The target is a KaiB domain-containing protein from Gemmatimonadota.

Target sequence: MTVRLVLYVAGDTPRSRSARATLEWLADGGAEAVETEVVDVVEAPERADAARILLTPTLVREEPLPQRRVVGDLRVGAQVAEALGLSRAPRPPTEQQP

Starting nanobody, numbered sequentially along its chain: QVQLVESGGGLVQAGDSLRLSCAASGRTSDFIAMGWFRQAPGKERERVASIDLSVDTTDYADSVKGRFTISRDNAKRTLYLQMNTLKPEDTAVYYCAAAYIYSNDYWGQGTQVTVSS

A model of the two together, with the target as the first chain:
């Protein structure tokens, strides 16, 4: 099943950069196929309003249902993954490739 | 049992001020964010103002900057929205909202603000 994640950020701040790094780690490290989107609420406020975003950054798992979200502090990727019900597969050693 | 109850709405004239209140009850000490949204007739809901409760920083929609102020009391149970220099386009139902870090948002029932010209 494909996981769909949408990250809401405001501009290019340290918090926004940290959240983007967490999103990339989540997309790269899991066993799940992950689709991602980043919405900058400064550029697309109507998207954030429709999603009821109260604070940025917010990371929303849109699929699978039910929706889950993590609000505010996204620096600890393992905690974010757990909250969103995502697994993270161990990375293979450099001499072993899939 | 988180409850959010808005009050302070009403009918005012353009240029007037109005103060909205949101009384929060239940497990309020774990909120990480609170804020105000509004929805005008025939329009999409929009964020008006929010506060990051972990560091007490505020953010405002461009349409209200300089006119509206979000704040809360020292007991951290009541959120306020001070609305100055009101315009007819501020007419909307105003909703209080709150969030925990790992949970869905909580919402009040809304309070009507009507600004006549």
């Amino acid at each position: 099943m494909t996981v769909r994640l949408v990250l809401y950020v405001a501009g290019d701040t340290p918090r926004s950069r940290s959240a983007r790094a967490t999103l990339e780690w989540l997309a790269d490290g899991g066993a799940e196929a992950v689709e991602t989107e980043v919405v900058d609420v400064v550029e697309a406020p109507e998207r954030a309003d429709a999603a009821r975003i109260l604070l940025t950054p917010t990371l929303v798992r849109e699929e699978p249902l039910p929706q889950r979200r993590v609000v505010g502090d996204l620096r600890v990727g393992a905690q974010v993954a757990e909250a969103l019900g995502l697994s993270r597969a161990p990375r293979p050693p450099t001499e072993q490739q899939p | 049992q988180v409850q959010l109850v808005e009050s302070g709405g009403g009918l005012v004239q353009a240029g007037d001020s109005l103060r909205l209140s949101c009384a929060a009850s239940g497990r309020t000490s774990d909120f990480i964010a609170m804020g105000w949204f509004r929805q005008a007739p025939g329009k999409e809901r929009e964020r008006v103002a929010s506060i990051d409760l972990s560091v007490d920083t505020t953010d405002y929609a461009d349409s209200v900057k300089g006119r509206f102020t979000i704040s809360r009391d020292n007991a951290k149970r009541t959120l306020y929205l001070q609305m100055n220099t009101l315009k007819p386009e501020d007419t909307a139902v105003y909703y209080c909202a709150a969030a925990y870090i790992y949970s869905n948002d909580y919402w009040g029932q809304g309070t009507q603000v009507t600004v006549s010209s």

Every structure and outcome here is a computed prediction, with nothing measured in a lab.

## D52W/S103W

What do two tryptophans do in place of CDR2's D52, which forms a salt bridge with target R15 and packs on L55, and CDR3's S103, which grazes target R69?

The variant scores far below the starting design, which remains the template for further mutations. No reliable pose emerges; lost charge pairing or added bulk could be responsible.

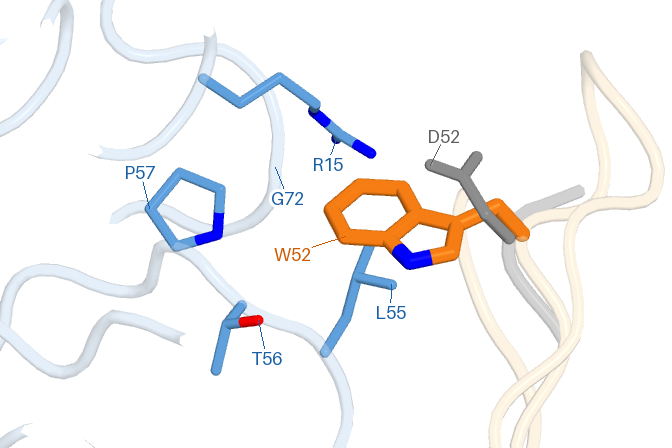
D52W is overlaid on the earlier pose near target R15 and L55, with the old side chain gray, the new one orange and target residues blue. Only one of the repeated predictions is pictured each time, with dashes for its possible hydrogen bonds; the discussion ignores those that don't recur across predictions.

## M34W/Y102E

CDR1's M34 brushes target L54, and Y102 in CDR3 rests on target V70 and A83. How do tryptophan and glutamate fare there?

They underperform the template in silico, and the binder cannot be placed with confidence. Tryptophan may crowd the nanobody's core, or glutamate may suit the nonpolar patch poorly.

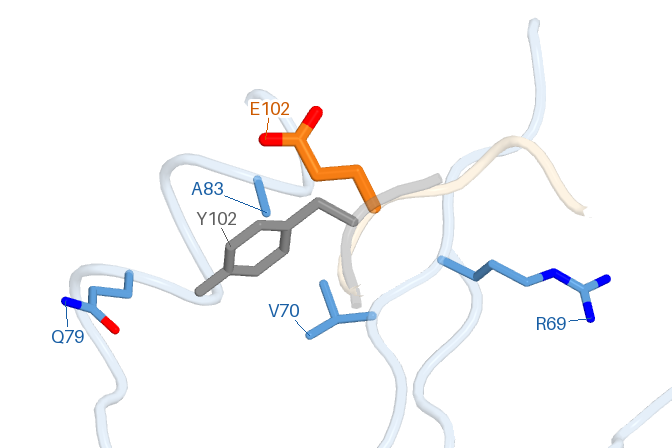
Y102E is shown with target V70, Q79 and A83.

## I32V/A99M

What comes of shortening CDR1's I32, which packs on target V71, while lengthening CDR3's A99, which hardly reaches target L54?

The pair scores level with the template and is not kept. V32 still meets V71 and M99 packs on L54, but binder A33 and A97 lose L54, so packing seems merely redistributed.

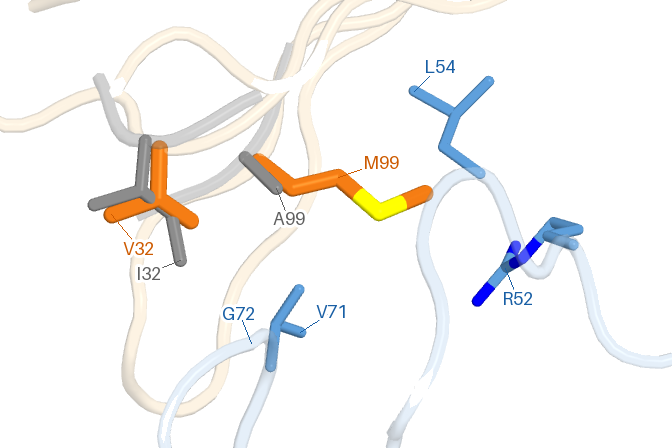
I32V/A99M appears beside target L54 and V71.

## D52E/A99V

Suppose the acid pairing with target R15 grows longer, and A99, at the edge of target L54, becomes valine?

This step scores above the template and replaces it. E52 retains the salt bridge and its contact with target L55, while V99 packs on target L54 and V71. Binder D105 gains a salt bridge to target R52, though A33 leaves L54. Valine plausibly fills a hydrophobic gap, but the credit cannot be divided.

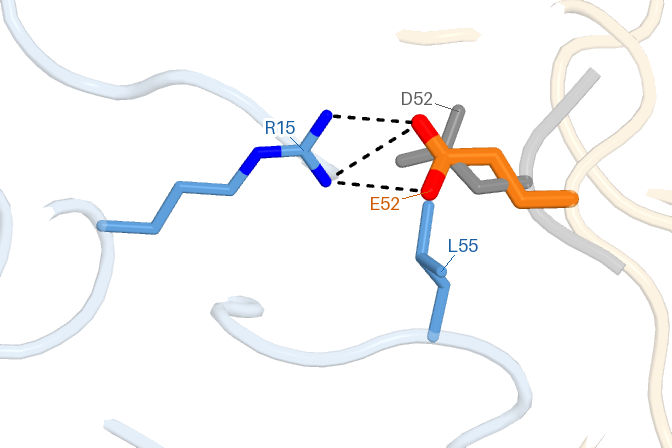
D52E is shown with target R15 and L55.

## I32Q/Y102H

Binder I32 lies against target V71, while Y102 covers target V70 and A83 and now hydrogen-bonds to Q79. What follows from glutamine and histidine?

The design falls far below the template. Q32 scarcely reaches V71, H102 keeps only A83, and binder I101 loses its backbone hydrogen bond to V71. More polar side chains may loosen the hold on this target strand.

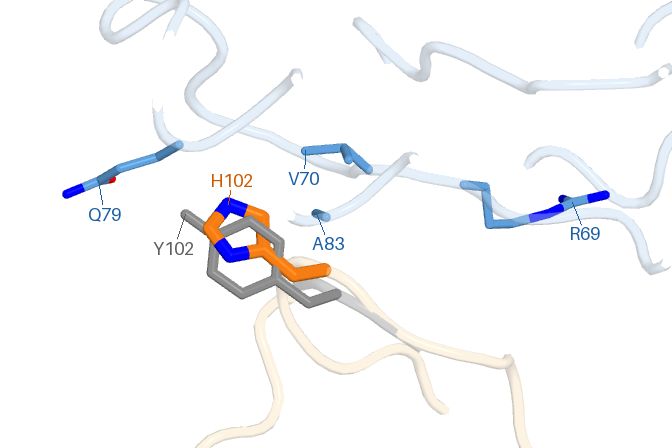
Y102H is shown with target V70, Q79 and A83.

## Y100R/I101R

In CDR3, Y100 skims target V71 and I101 bonds to it backbone to backbone. What if both become arginine?

The result outperforms the template in silico and is carried forward. R100 remains peripheral. R101 keeps the backbone bond, packs on target D73 and hydrogen-bonds to its backbone. That extra reach is the likelier explanation, although neither mutation is tested alone.

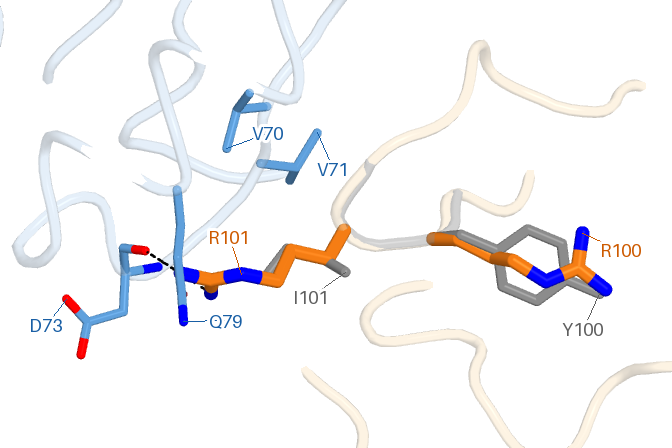
Y100R/I101R appears near target V71 and D73.

## Y102S

What happens when serine replaces the binder ring lying on target V70 and A83?

The design scores about the same, and the template keeps tyrosine. S102 only brushes target R69 and A83, while binder R101 takes up packing on V70, perhaps compensating. The ring appears dispensable in this setting.

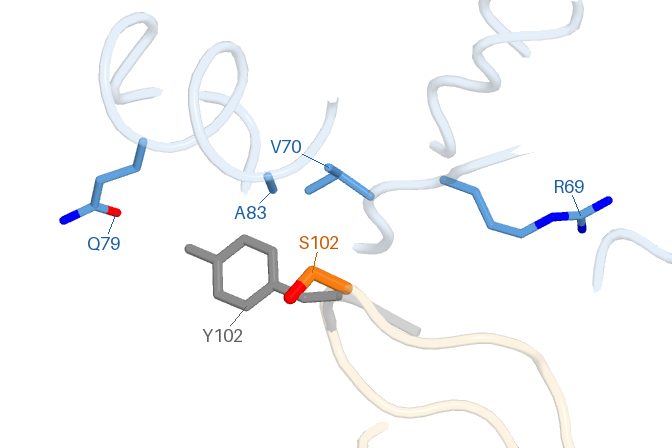
Y102S is shown with target R69, V70 and A83.

## A33N/A98S

A33 in CDR1 sits against target L54 and L55, and A98 in CDR3 just reaches L54. How do polar replacements compare?

They underperform by a wide margin in silico, yielding no dependable pose. Polar groups may be costly to bury beside these leucines, or may disturb the binder's own packing.

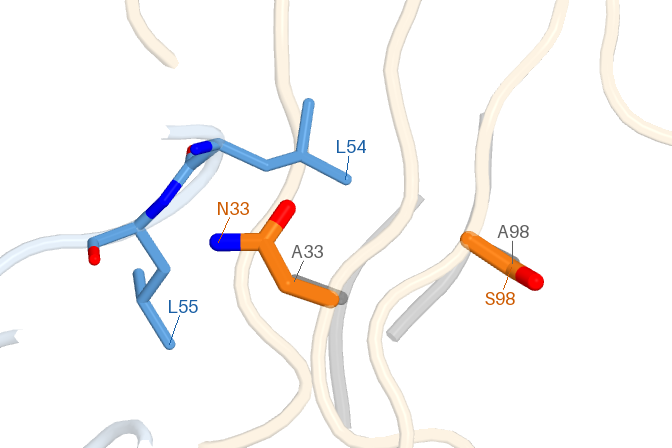
A33N/A98S is overlaid on the earlier pose beside target L54 and L55.

## D105L

CDR3's D105 forms a salt bridge with target R52. What does trading it for leucine do?

Leucine scores above the template and is adopted. It packs on target R52 and L54, suggesting that nonpolar contact is worth more here than an exposed charge pair. Binder R45 gains a backbone hydrogen bond to target R52, R47 takes over from F37 against target L54, and N104 hydrogen-bonds to target R69.

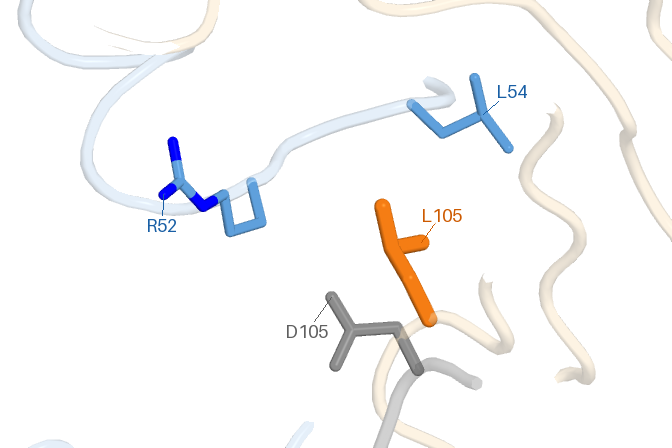
D105L is shown with target R52 and L54.

## L105F

With L105 nestled against target R52 and L54, what does an aromatic ring offer?

Phenylalanine underperforms leucine in silico. It touches the same residues, but binder A33 and R47 lose L54 as F37 regains it, and R45 loses its bond to target R52. The larger ring probably displaces its neighbours.

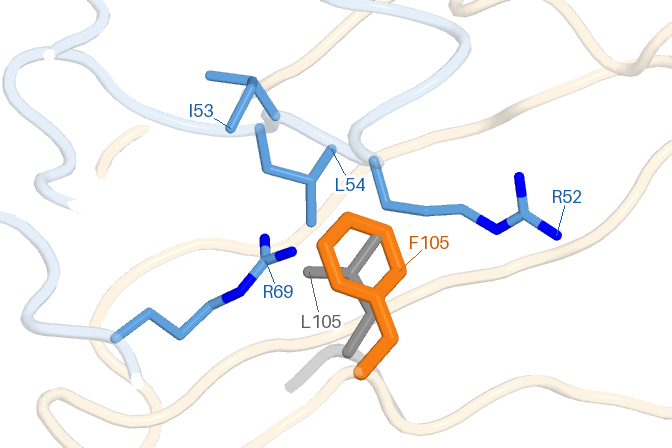
L105F appears beside target R52 and L54.

## G35L/S103D

Binder G35 lies just off target L54, and S103 grazes target R69 and V71. What do leucine and aspartate bring?

The step scores far below the template. D103 forms a salt bridge with R69, yet L35 adds no real packing, and binder F37 and R45 lose contacts with target R52. Position 35 may lack room for a side chain.

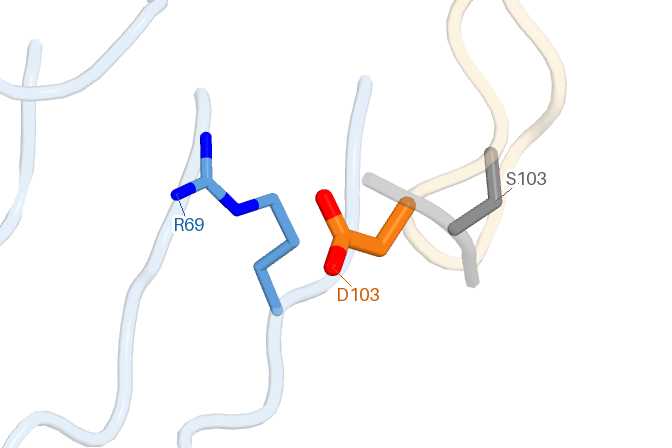
S103D is shown with target R69.

## R100Y/R101N

R100 lightly touches target V71, while R101 bonds to the backbones of target V71 and D73 and packs on V70 and D73. How do tyrosine and asparagine compare?

Together they score below the template. Y100 is just as peripheral, and N101 retains only the V71 backbone bond. Asparagine is probably too short to stand in for arginine.

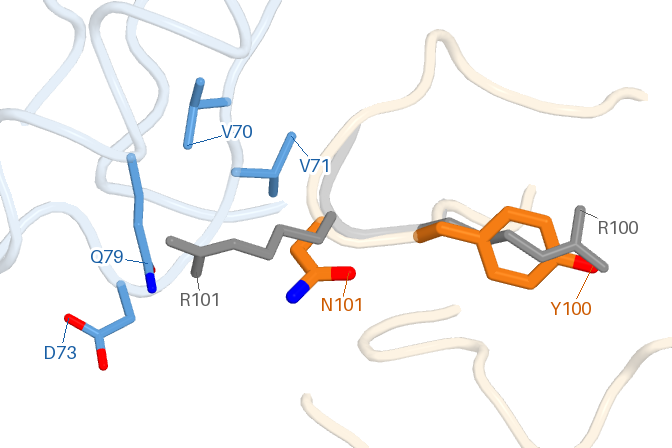
R100Y/R101N appears near target V70, V71 and D73.

## I32A/S50P

I32 now spans target L55 and V71, and CDR2's S50 packs on target L54 and hydrogen-bonds to its backbone. What about alanine and proline?

This variant underperforms in silico. A32 hardly reaches either partner, and P50 keeps the packing but cannot donate the hydrogen bond, which binder R47 now makes. Either loss could matter.

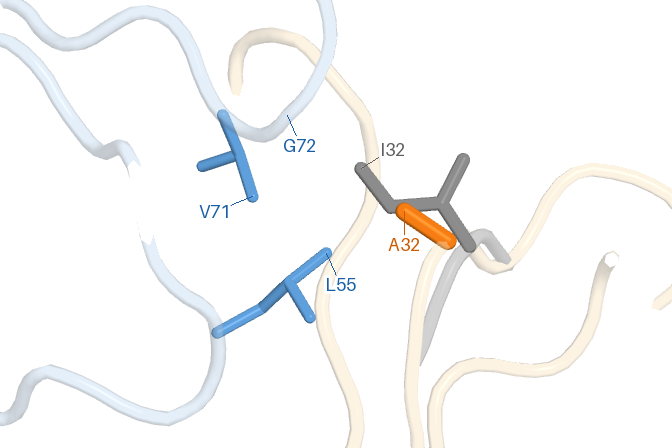
I32A is shown with target L55 and V71.

## I32Y/R101G

What if I32, on target L55 and V71, grows to tyrosine while R101, on target V70, V71 and D73, shrinks to glycine?

The design scores far below the template. Y32 keeps its partners, adds target G72 and hydrogen-bonds to target R15, but G101 holds only the V71 backbone bond. Losing arginine's reach and making the loop more flexible may outweigh those gains.

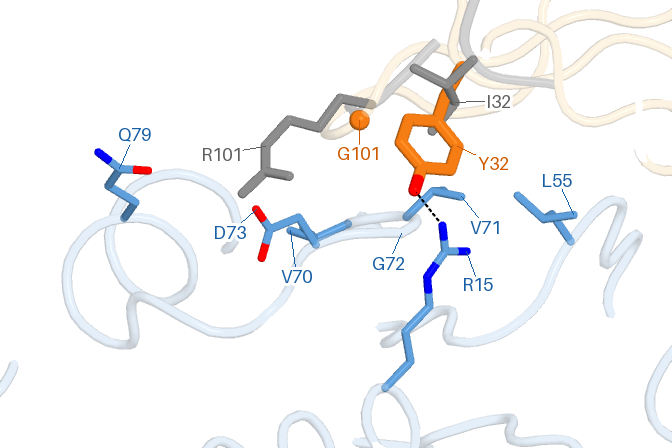
I32Y/R101G appears among target R15, L55, V71 and D73.

## G35F/E52D

G35 barely meets target L54, and E52 engages target R15 and L55. What follows from phenylalanine and a return to aspartate?

In silico, the pair underperforms heavily. The binder adopts a different pose, with F35 on target V42 and D52 lacking a steady partner. Since aspartate fitted the original pose, the bulky ring is the likelier cause.

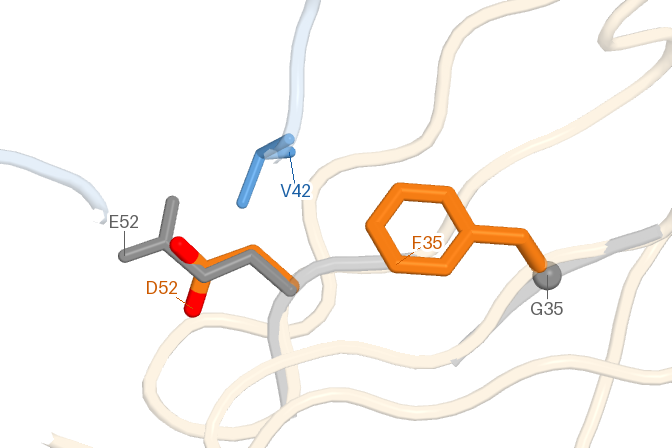
G35F/E52D is shown near target V42, with the old binder overlaid on the new pose.

## I32Y/R100H

How does tyrosine fare in I32's place on target L55 and V71 when R101 stays and histidine replaces R100, at the fringe of V71?

It scores below the template. Y32 adds target G72 and a hydrogen bond to target D73's backbone, H100 stays marginal, and binder R45 loses its bond to target R52. These contacts do not clearly explain the drop.

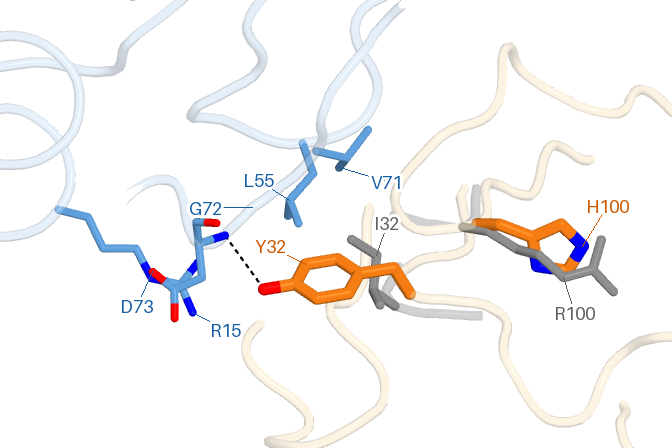
I32Y/R100H appears near target L55, V71, G72 and D73.

## S103L/L105I

S103 skims target R69 and V71, and L105 packs on target R52 and L54. What do leucine and isoleucine change?

The variant underperforms the template in silico. L103 gains nothing and I105 keeps only L54, while binder V99 loses target V71 and N104 its bond to R69. Branching closer to the backbone may keep isoleucine from reaching R52.

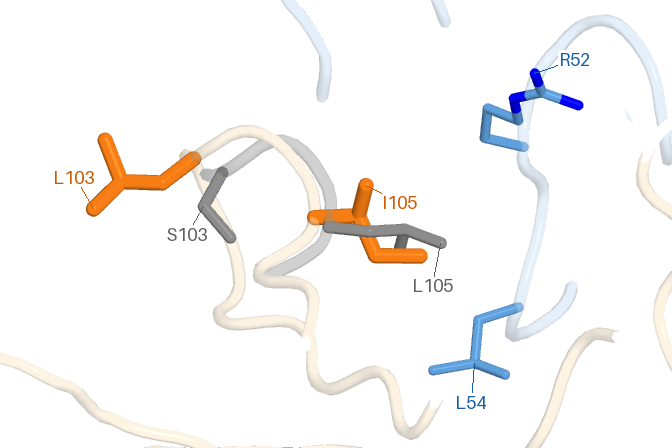
S103L/L105I is shown with target R52 and L54.

## G35E

What does glutamate alone do at binder G35, on the margin of target L54?

It scores far below the template, with no trustworthy pose. Leucine and phenylalanine here also accompany large drops, which points to a lack of space, perhaps compounded by burying a charge.

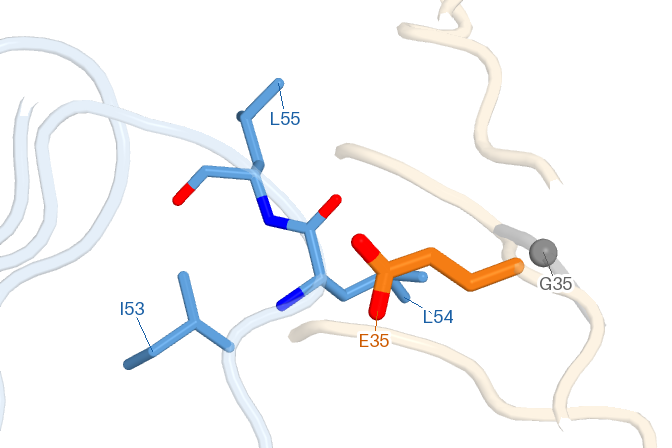
G35E is overlaid on the earlier pose near target I53, L54 and L55.

## What the predictions favor

The best design carries D52E/A99V/Y100R/I101R/D105L and scores far above the start, with a confidently predicted interface.

Final sequence: QVQLVESGGGLVQAGDSLRLSCAASGRTSDFIAMGWFRQAPGKERERVASIELSVDTTDYADSVKGRFTISRDNAKRTLYLQMNTLKPEDTAVYYCAAVRRYSNLYWGQGTQVTVSS

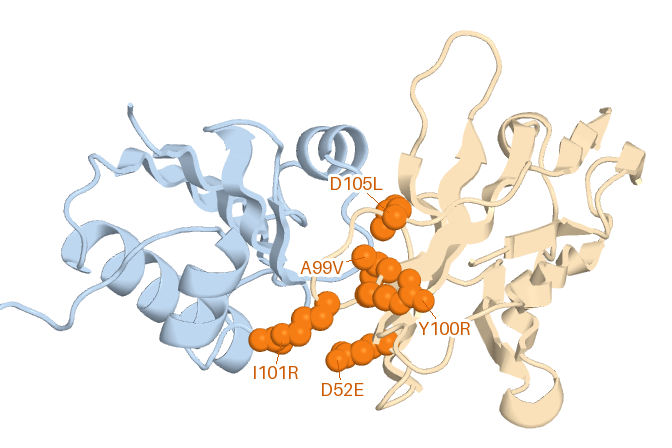
The final complex shows the target in pale blue, the binder in pale orange and the changed side chains as orange spheres.

The predictions favor modestly sized nonpolar side chains around target L54, L55 and V71: binder I32, A33, V99 and L105. Leucine at 105 also packs on target R52, alongside framework F37, R45 and W107, and outperforms both aspartate and phenylalanine in silico.

Around this core, the favored binder has an acid at 52 for target R15, serine at 50 for the backbone of target L54, and arginine at 101, which pairs with target V71's backbone and reaches D73. Position 102 accepts serine as well as tyrosine.

The predictions argue most clearly against replacing binder G35 with anything large. Polar residues at 32 or 33 and bulk at 52 also look unfavorable, though these come only from paired mutations. An added salt bridge or hydrogen bond does not make up for a disturbed fit around target R52, L54 and V71.